The target is a resolvase/invertase-type recombinase catalytic domain-containing protein from Anaerolineae.

Target sequence: MDTKPLTSHEPARYRLLLQGRLSADWNDWLTDFVVAYEGEGQLVVTTITGTVRDQAGLFGLLSYVRDLGVPLIAVEWIN

Starting antibody Fv, numbered sequentially along each chain: VH: QVQLQQSGPELVRPGVSVKISCKGSGYTFTSYATHWVKQSHAESLEWIGVINNRLGKANYNQKFKDKATMTVDISSSTAYLELARLTSEDSAIYYCAREEPGQPIMDYWGQGTLVTVSS VL: DIVMTQTPKFLLVSAGDKVTITCKASQSISDWLTWYQQKPGQSPKLLIYYASDRYTGVPDRFTGSGYGTDFTFTISTVQAEDLAVYFCQQSKKLPWTFGGGTKVEIK

Co-folded model of the target and the binder:
Amino acid sequence: MDTKPLTSHEPARYRLLLQGRLSADWNDWLTDFVVAYEGEGQLVVTTITGTVRDQAGLFGLLSYVRDLGVPLIAVEWIN
Amino acid sequence: QVQLQQSGPELVRPGVSVKISCKGSGYTFTSYATHWVKQSHAESLEWIGVINNRLGKANYNQKFKDKATMTVDISSSTAYLELARLTSEDSAIYYCAREEPGQPIMDYWGQGTLVTVSS
Amino acid sequence: DIVMTQTPKFLLVSAGDKVTITCKASQSISDWLTWYQQKPGQSPKLLIYYASDRYTGVPDRFTGSGYGTDFTFTISTVQAEDLAVYFCQQSKKLPWTFGGGTKVEIK
Repeated sequence: MDTKPLTSHEPARYRLLLQGRLSADWNDWLTDFVVAYEGEGQLVVTTITGTVRDQAGLFGLLSYVRDLGVPLIAVEWIN
Repeated sequence: QVQLQQSGPELVRPGVSVKISCKGSGYTFTSYATHWVKQSHAESLEWIGVINNRLGKANYNQKFKDKATMTVDISSSTAYLELARLTSEDSAIYYCAREEPGQPIMDYWGQGTLVTVSS
Repeated sequence: DIVMTQTPKFLLVSAGDKVTITCKASQSISDWLTWYQQKPGQSPKLLIYYASDRYTGVPDRFTGSGYGTDFTFTISTVQAEDLAVYFCQQSKKLPWTFGGGTKVEIK
């Protein structure tokens, strides 16, 4: 893993952790992301992993997740 | 108390359109999604699609993409299903149901709307 | 589309009998399986979700099990009010699909 300072204008890889399961993708936001499920039953969580173009892209993705209505647990920069 | 109240029965002629309403109460409408399900007979349930009540965006079963249009009116907490160019094959009971985001289940259902297409 | 094959189509039982209904998915759906009850003249009612989790207020005599492709729904001691059509439904992949239903009658 190459570690460098995070910048606002360069691509960055993120993992989002959501409570529960996704039933649909309403905009094409998740097409370039890996969506995975961990756990069983009511404890299942969704991970969304991929690269955003810049920090504005990250907040665009976060706004989309807000609009999905699924609770956000964590946002993690993965360098 | 959560309730989904659907509009009343429709008796229509072939070739016209019908628009069914589903008013949600007892919950924050924009925090949920609304599903539509067709029941042609006692043992035949078909999923038509789902609409996000906040975004007004829909995902359709491909089988119904040329037949059905789903919309929402946030100000009235009401979801709509419009069925176009009706034929006798469209005669059915149509249900709305809600989904809590993160839980892909239909926990509360409307009472159903009977659509009868007379030949 | 994921095909849900539900058996049997019809059961005639006596009050107190055990009812067993099976549902088979054409591909793995993990535990993304729901069971509904539809009494005559009513809309479907959620009984079991995530294959085995009982919805709030559902009596203990209703149970579900399974994972992957093979699922079982059981009424341990059927009662007269359990006369209904029962459906399985998968929510793993769009479009969501239902089993063909099982009509349970009480003699």

All structures and binding effects described here are computed rather than measured.

## Mutant 1

In silico, heavy V50I/L55I/P101T is expected to lower affinity. Heavy I50 still meets target W26, but heavy I55 loses that ring and keeps only target D67. Heavy T101 trades proline's packing against target G69 and V70 for a hydrogen bond to the G69 backbone, which may not repay the lost nonpolar contact.

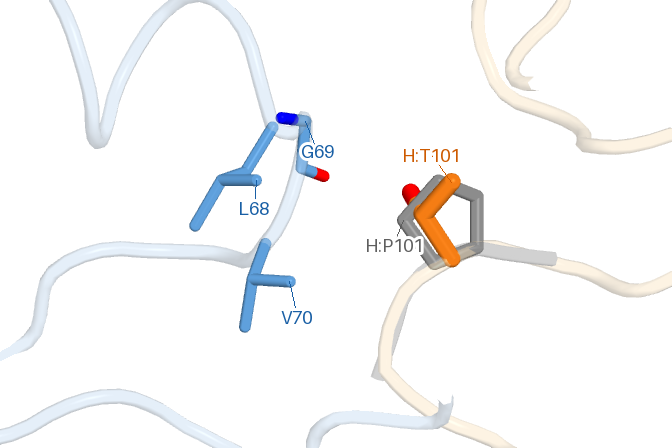
Heavy P101T, with the old side chain gray, the new one orange, and target L68, G69 and V70 blue. These views use one predicted model apiece and draw its polar contacts as dashes; a bond that most other predictions lack is treated as absent in the text.

## Mutant 2

The heavy A58F/P101L plus light D31W mutant looks, by prediction, like a far worse binder than the parent sequence. It cannot be placed reliably on the target, so only the old contacts offer clues. Light D31 forms a salt bridge with target R21, which tryptophan cannot reproduce, although either heavy substitution may also contribute.

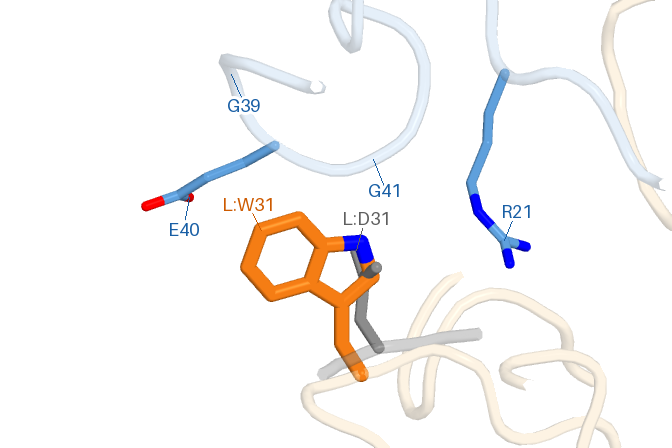
Light D31W with target R21, G39, E40 and G41.

## Mutant 3

Heavy E99Y/P104W with light Y50F seems highly unfavorable to predicted binding, and no dependable complex emerges. In the parent sequence, heavy E99 hydrogen-bonds to target S23, while heavy P104 and light Y50 lie against target R21. Two new aromatic rings in the heavy CDR3 loop may crowd this region.

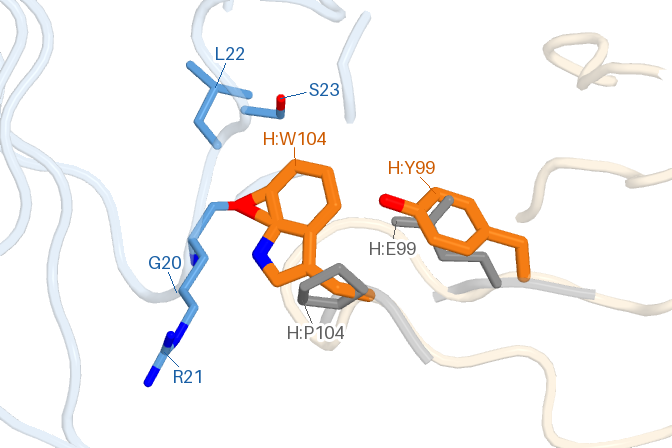
Heavy P104W and E99Y with target G20, R21, L22 and S23.

## Mutant 4

The modelled grip of the heavy N52V/N59D plus light D53L mutant loosens greatly. Heavy V52 still touches target W26 but loses asparagine's hydrogen bond to the target D67 backbone, and heavy D59 lets go of W26. New packing, by light L53 on target G41 and Q42 and heavy R54 on target D67, apparently cannot compensate.

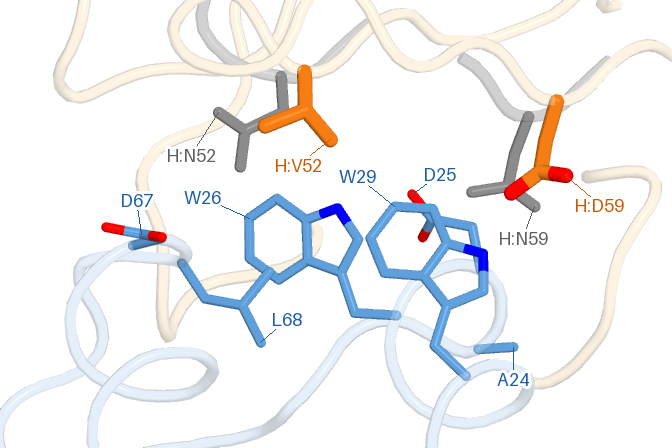
Heavy N52V and N59D with target D25, W26 and D67.

## Mutant 5

Predicted binding under light L94S is improved. Leucine rests against target A24, whereas the small, polar serine hydrogen-bonds to target D25. Heavy W47 and V50 also settle against D25, and heavy N52 bonds to the target L68 backbone, though heavy E99 loses its bond to target S23. Better accommodation of the aspartate probably explains the gain. This mutant becomes the parent sequence.

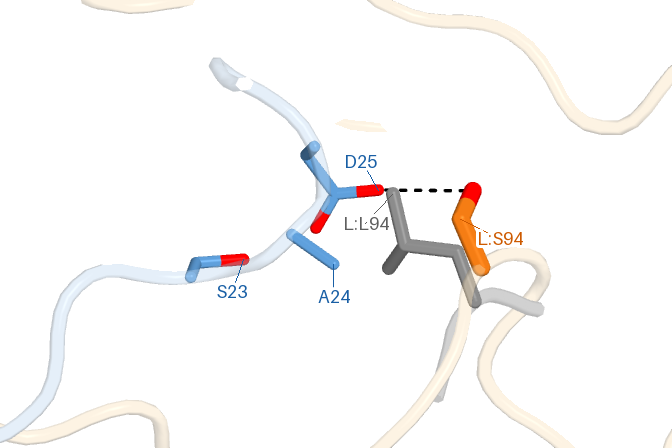
Light L94S with target S23, A24 and D25.

## Mutant 6

In silico, light W32F/Y49G/Y50T is expected to lower affinity sharply. The bound arrangement is uncertain. In the parent sequence, these aromatic residues together cover target R21, Y37, G41 and Q42, and light Y49 hydrogen-bonds to Q42. Shrinking them all plausibly removes a broad supporting surface.

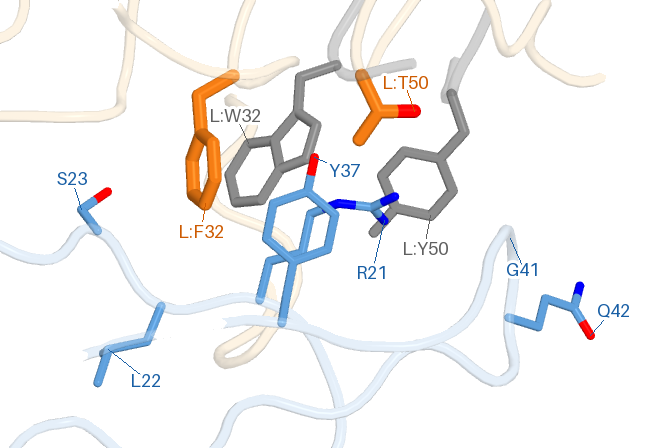
Light W32F and Y50T with target R21, Y37, G41 and Q42.

## Mutant 7

The heavy G102D plus light D31E/W96L mutant looks like a much weaker binder in the predictions, with no trustworthy placement. Heavy G102 makes a backbone-to-backbone hydrogen bond with target R21, an approach that a side chain might obstruct. Light E31 keeps the charge that pairs with R21 but changes its reach, and light L96 lacks the donor with which tryptophan bonds to target D25.

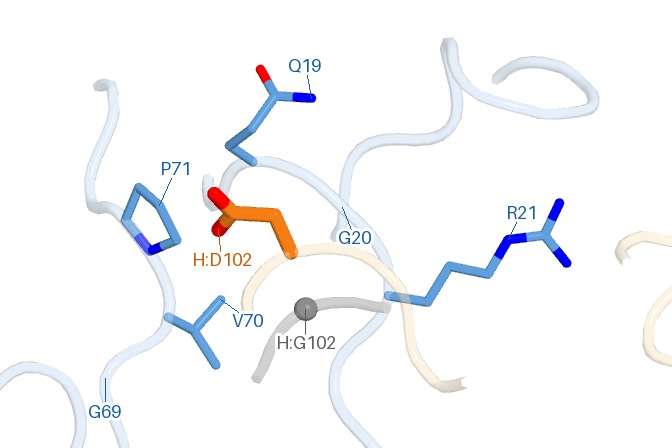
Heavy G102D, overlaid on the parent pose, with target G20, R21, G69 and V70.

## Mutant 8

Placed in the parent sequence, light W32E/Y50Q/D53L seems strongly unfavorable to computed binding. Its contacts cannot be assigned with confidence. Light D53 only grazes the target beforehand, so the likelier cause is the replacement of the rings around target R21 with flexible polar side chains. Even an added negative charge does not rescue the combination.

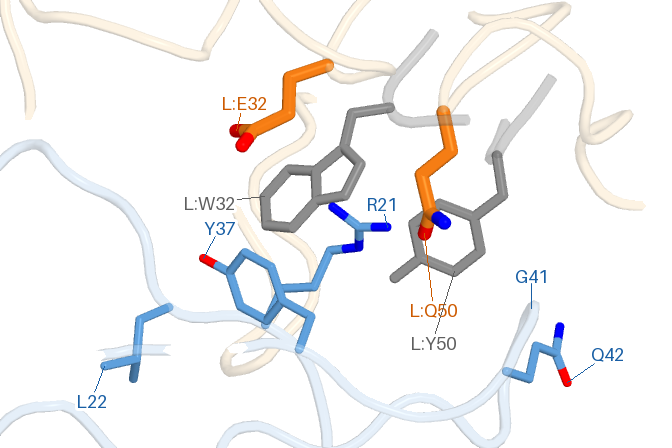
Light Y50Q and W32E with target R21, Y37, G41 and Q42.

## Mutant 9

The predicted grip of the heavy A33Y/L55N/K57M mutant tightens. Where alanine makes no lasting contact, heavy Y33 reaches target W26 and L68 and hydrogen-bonds to the L68 backbone. Heavy M57 gives up lysine's salt bridge to target D28 but adds target W29 to its contacts with W26 and Y64. Heavy N55 largely withdraws from target Y64, D67 and L68, and heavy N52 switches its backbone partner from L68 to D67.

Fuller coverage of this hydrophobic patch appears to outweigh the losses. All three substitutions are carried forward.

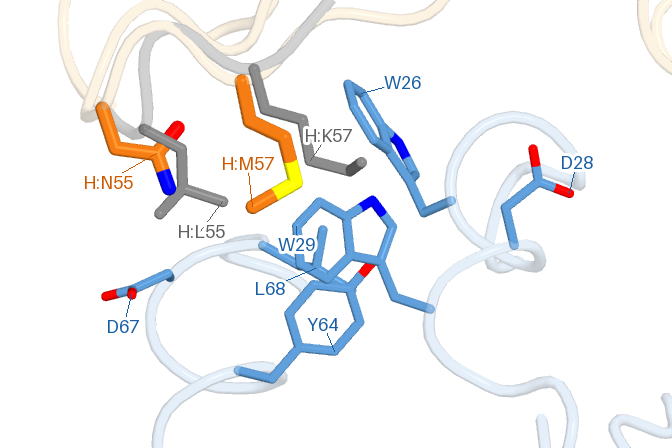
Heavy K57M and L55N with target W26, D28, W29, Y64, D67 and L68.

## Mutant 10

In silico, heavy Y33V is expected to lower affinity. Valine still touches target W26 but loses both the packing and the hydrogen bond with target L68, which heavy P101 now contacts instead. This single substitution isolates the value of tyrosine, probably a matter of its long ring and terminal hydroxyl.

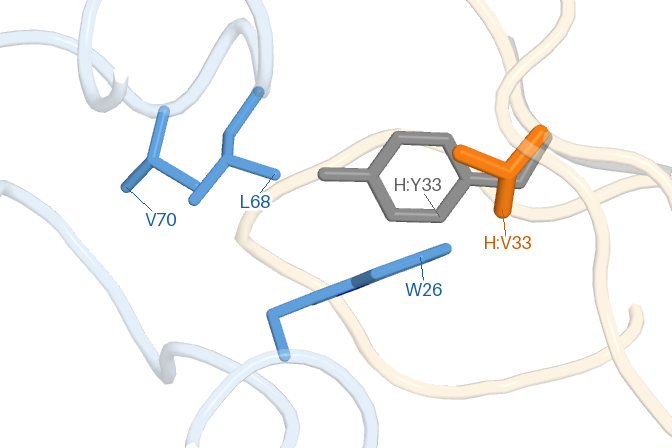
Heavy Y33V with target W26, L68 and V70.

## Mutant 11

The heavy P104D plus light D53S/S94P mutant looks, as modelled, like a far worse binder than the parent sequence. Heavy D104 stays against target R21 and gains a hydrogen bond to target S23, while light S53 makes no stable contact. Light P94 lies against target S23 and A24 but loses serine's bond to target D25, and heavy W47, V50 and N59 also lose contacts with D25. Engaging S23 seems a poor exchange for releasing this aspartate.

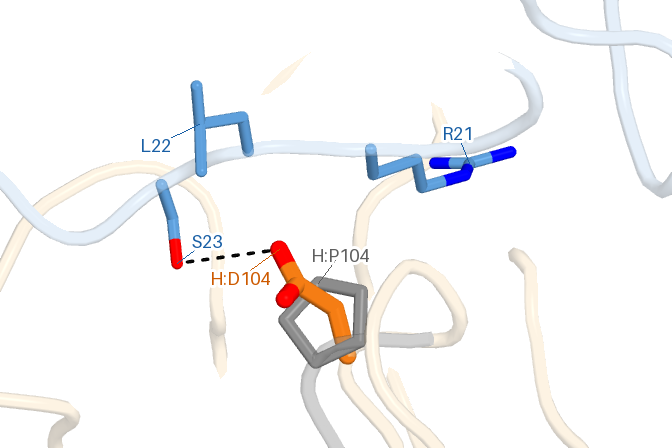
Heavy P104D with target R21, L22 and S23.

## Mutant 12

Heavy R54L/Q103E with light W96R seems favorable to predicted binding. Light R96 replaces tryptophan's hydrogen bond to target D25 with a salt bridge and also bonds to target S23, although heavy N59 loses a bond to D25. Heavy L54 stays against target D67, giving up a salt bridge there but removing a positive charge near target R66. Heavy 103 only brushes target R21 in either form.

Better charge matching may underlie the gain, though the individual effects cannot be separated. All three substitutions join the parent sequence.

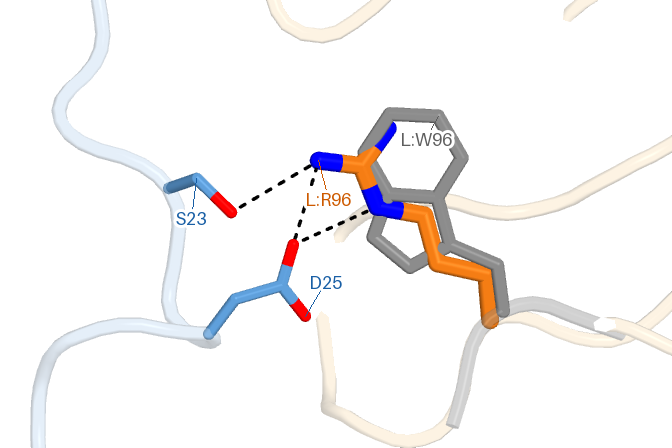
Light W96R with target S23 and D25.

## Mutant 13

The computed grip of the heavy Y33L/N52A/M57K mutant loosens. Heavy L33, like valine, keeps target W26 but misses target L68. Heavy A52 loses the hydrogen bond to the target D67 backbone, and heavy K57 retains target Y64 without W26 or W29. Each substitution thins contact with the same patch, so the cost may be shared.

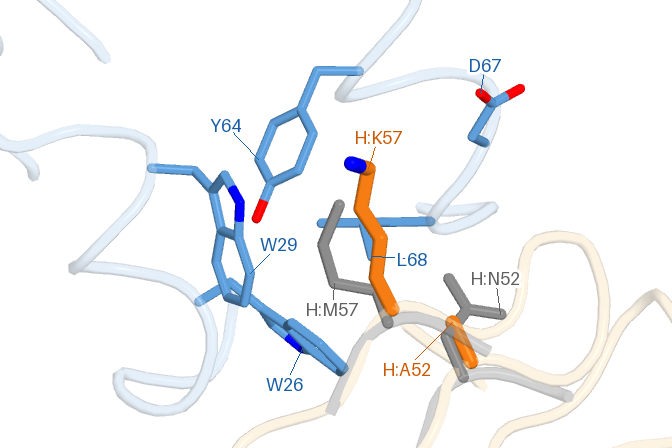
Heavy M57K and N52A with target W26, W29, Y64, D67 and L68.

## Mutant 14

Predicted binding under heavy Y33M/I51V/P101V is severely impaired. Heavy V101 preserves proline's contacts with target G69 and V70, and heavy V51 loses only a marginal touch. Heavy M33, however, leaves both target W26 and L68, making it the likeliest cause. Heavy E99 also ends up near target D25, where the like charges may repel.

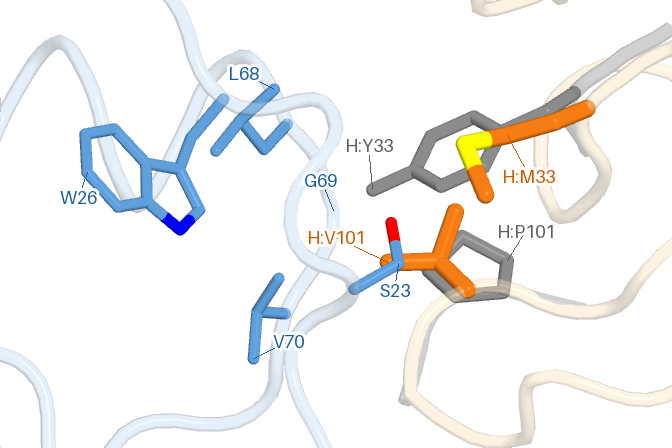
Heavy P101V and Y33M with target S23, W26, L68, G69 and V70.

## Mutant 15

In silico, heavy Y33D/P104N with light S94D is expected to lower affinity greatly. No reliable binding geometry is found, but the old contacts suggest reasons. Heavy D33 would bring a charge to hydrophobic target W26 and L68, and light D94 would face another acid, target D25. Heavy N104 also replaces a ring that rests on target R21.

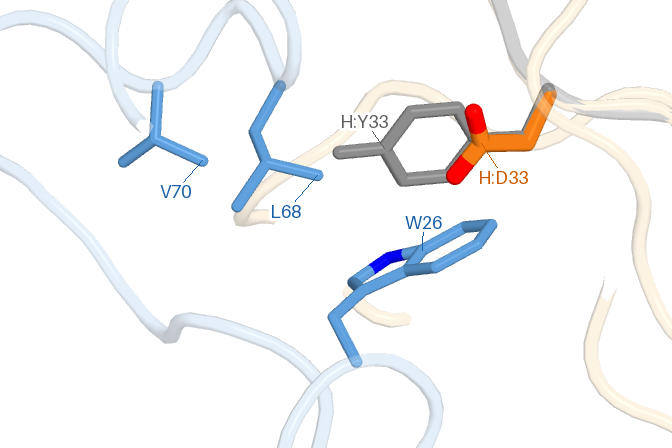
Heavy Y33D, overlaid on the parent pose, with target W26, L68 and V70.

## Mutant 16

The heavy L54G/A58G plus light D31Q mutant looks, by prediction, like a much poorer binder than the parent sequence. Light Q31 loses the salt bridge to target R21 and bonds to the backbone of target G39 instead of G41. Heavy G54 leaves target D67, and the two glycines may make their loop too flexible. Light S94 also releases target D25, suggesting that the disturbance spreads.

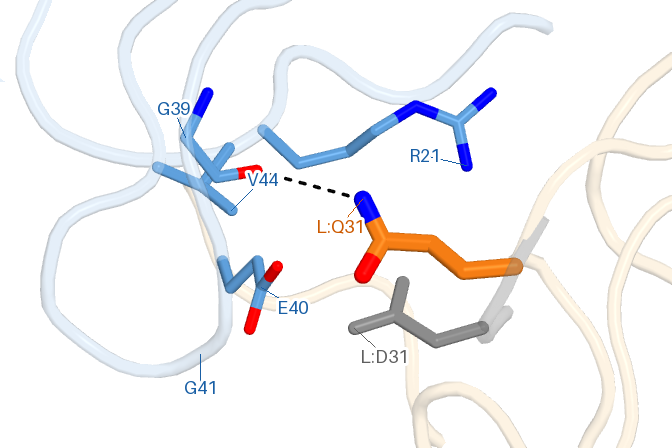
Light D31Q with target R21, G39, E40 and G41.

## What the target wants from a binder

The best design is mutant 12, which carries heavy A33Y/R54L/L55N/K57M/Q103E and light L94S/W96R. It is predicted to bind far better than the starting antibody, and its interface is modelled with confidence.

Final sequence: VH: QVQLQQSGPELVRPGVSVKISCKGSGYTFTSYYTHWVKQSHAESLEWIGVINNLNGMANYNQKFKDKATMTVDISSSTAYLELARLTSEDSAIYYCAREEPGEPIMDYWGQGTLVTVSS VL: DIVMTQTPKFLLVSAGDKVTITCKASQSISDWLTWYQQKPGQSPKLLIYYASDRYTGVPDRFTGSGYGTDFTFTISTVQAEDLAVYFCQQSKKSPRTFGGGTKVEIK

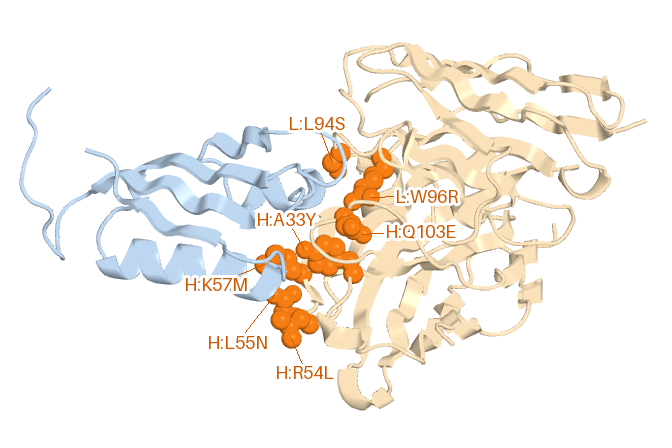
The final complex, with the target pale blue, the binder pale orange and side chains that differ from the start as orange spheres.

At the hydrophobic patch of target W26, W29, Y64 and L68, the predictions favor tyrosine at heavy 33 and methionine at heavy 57, with heavy N52 bonding to the neighboring backbone. At target D25, they favor a small hydrogen-bond donor at light 94 and arginine at light 96. Heavy Y33 and light S94 have the support of single substitutions, whereas the other preferences are inferred from combinations.

Around target R21 and Q42, the predictions favor keeping the original residues: aspartate at light 31, aromatic rings at light 32, 49 and 50, and the compact heavy P101, G102 and P104. They disfavor combinations that strip away those rings, add bulk to the heavy CDR3 loop, remove the salt bridge to target R21, or place acids against target D25 or the hydrophobic patch.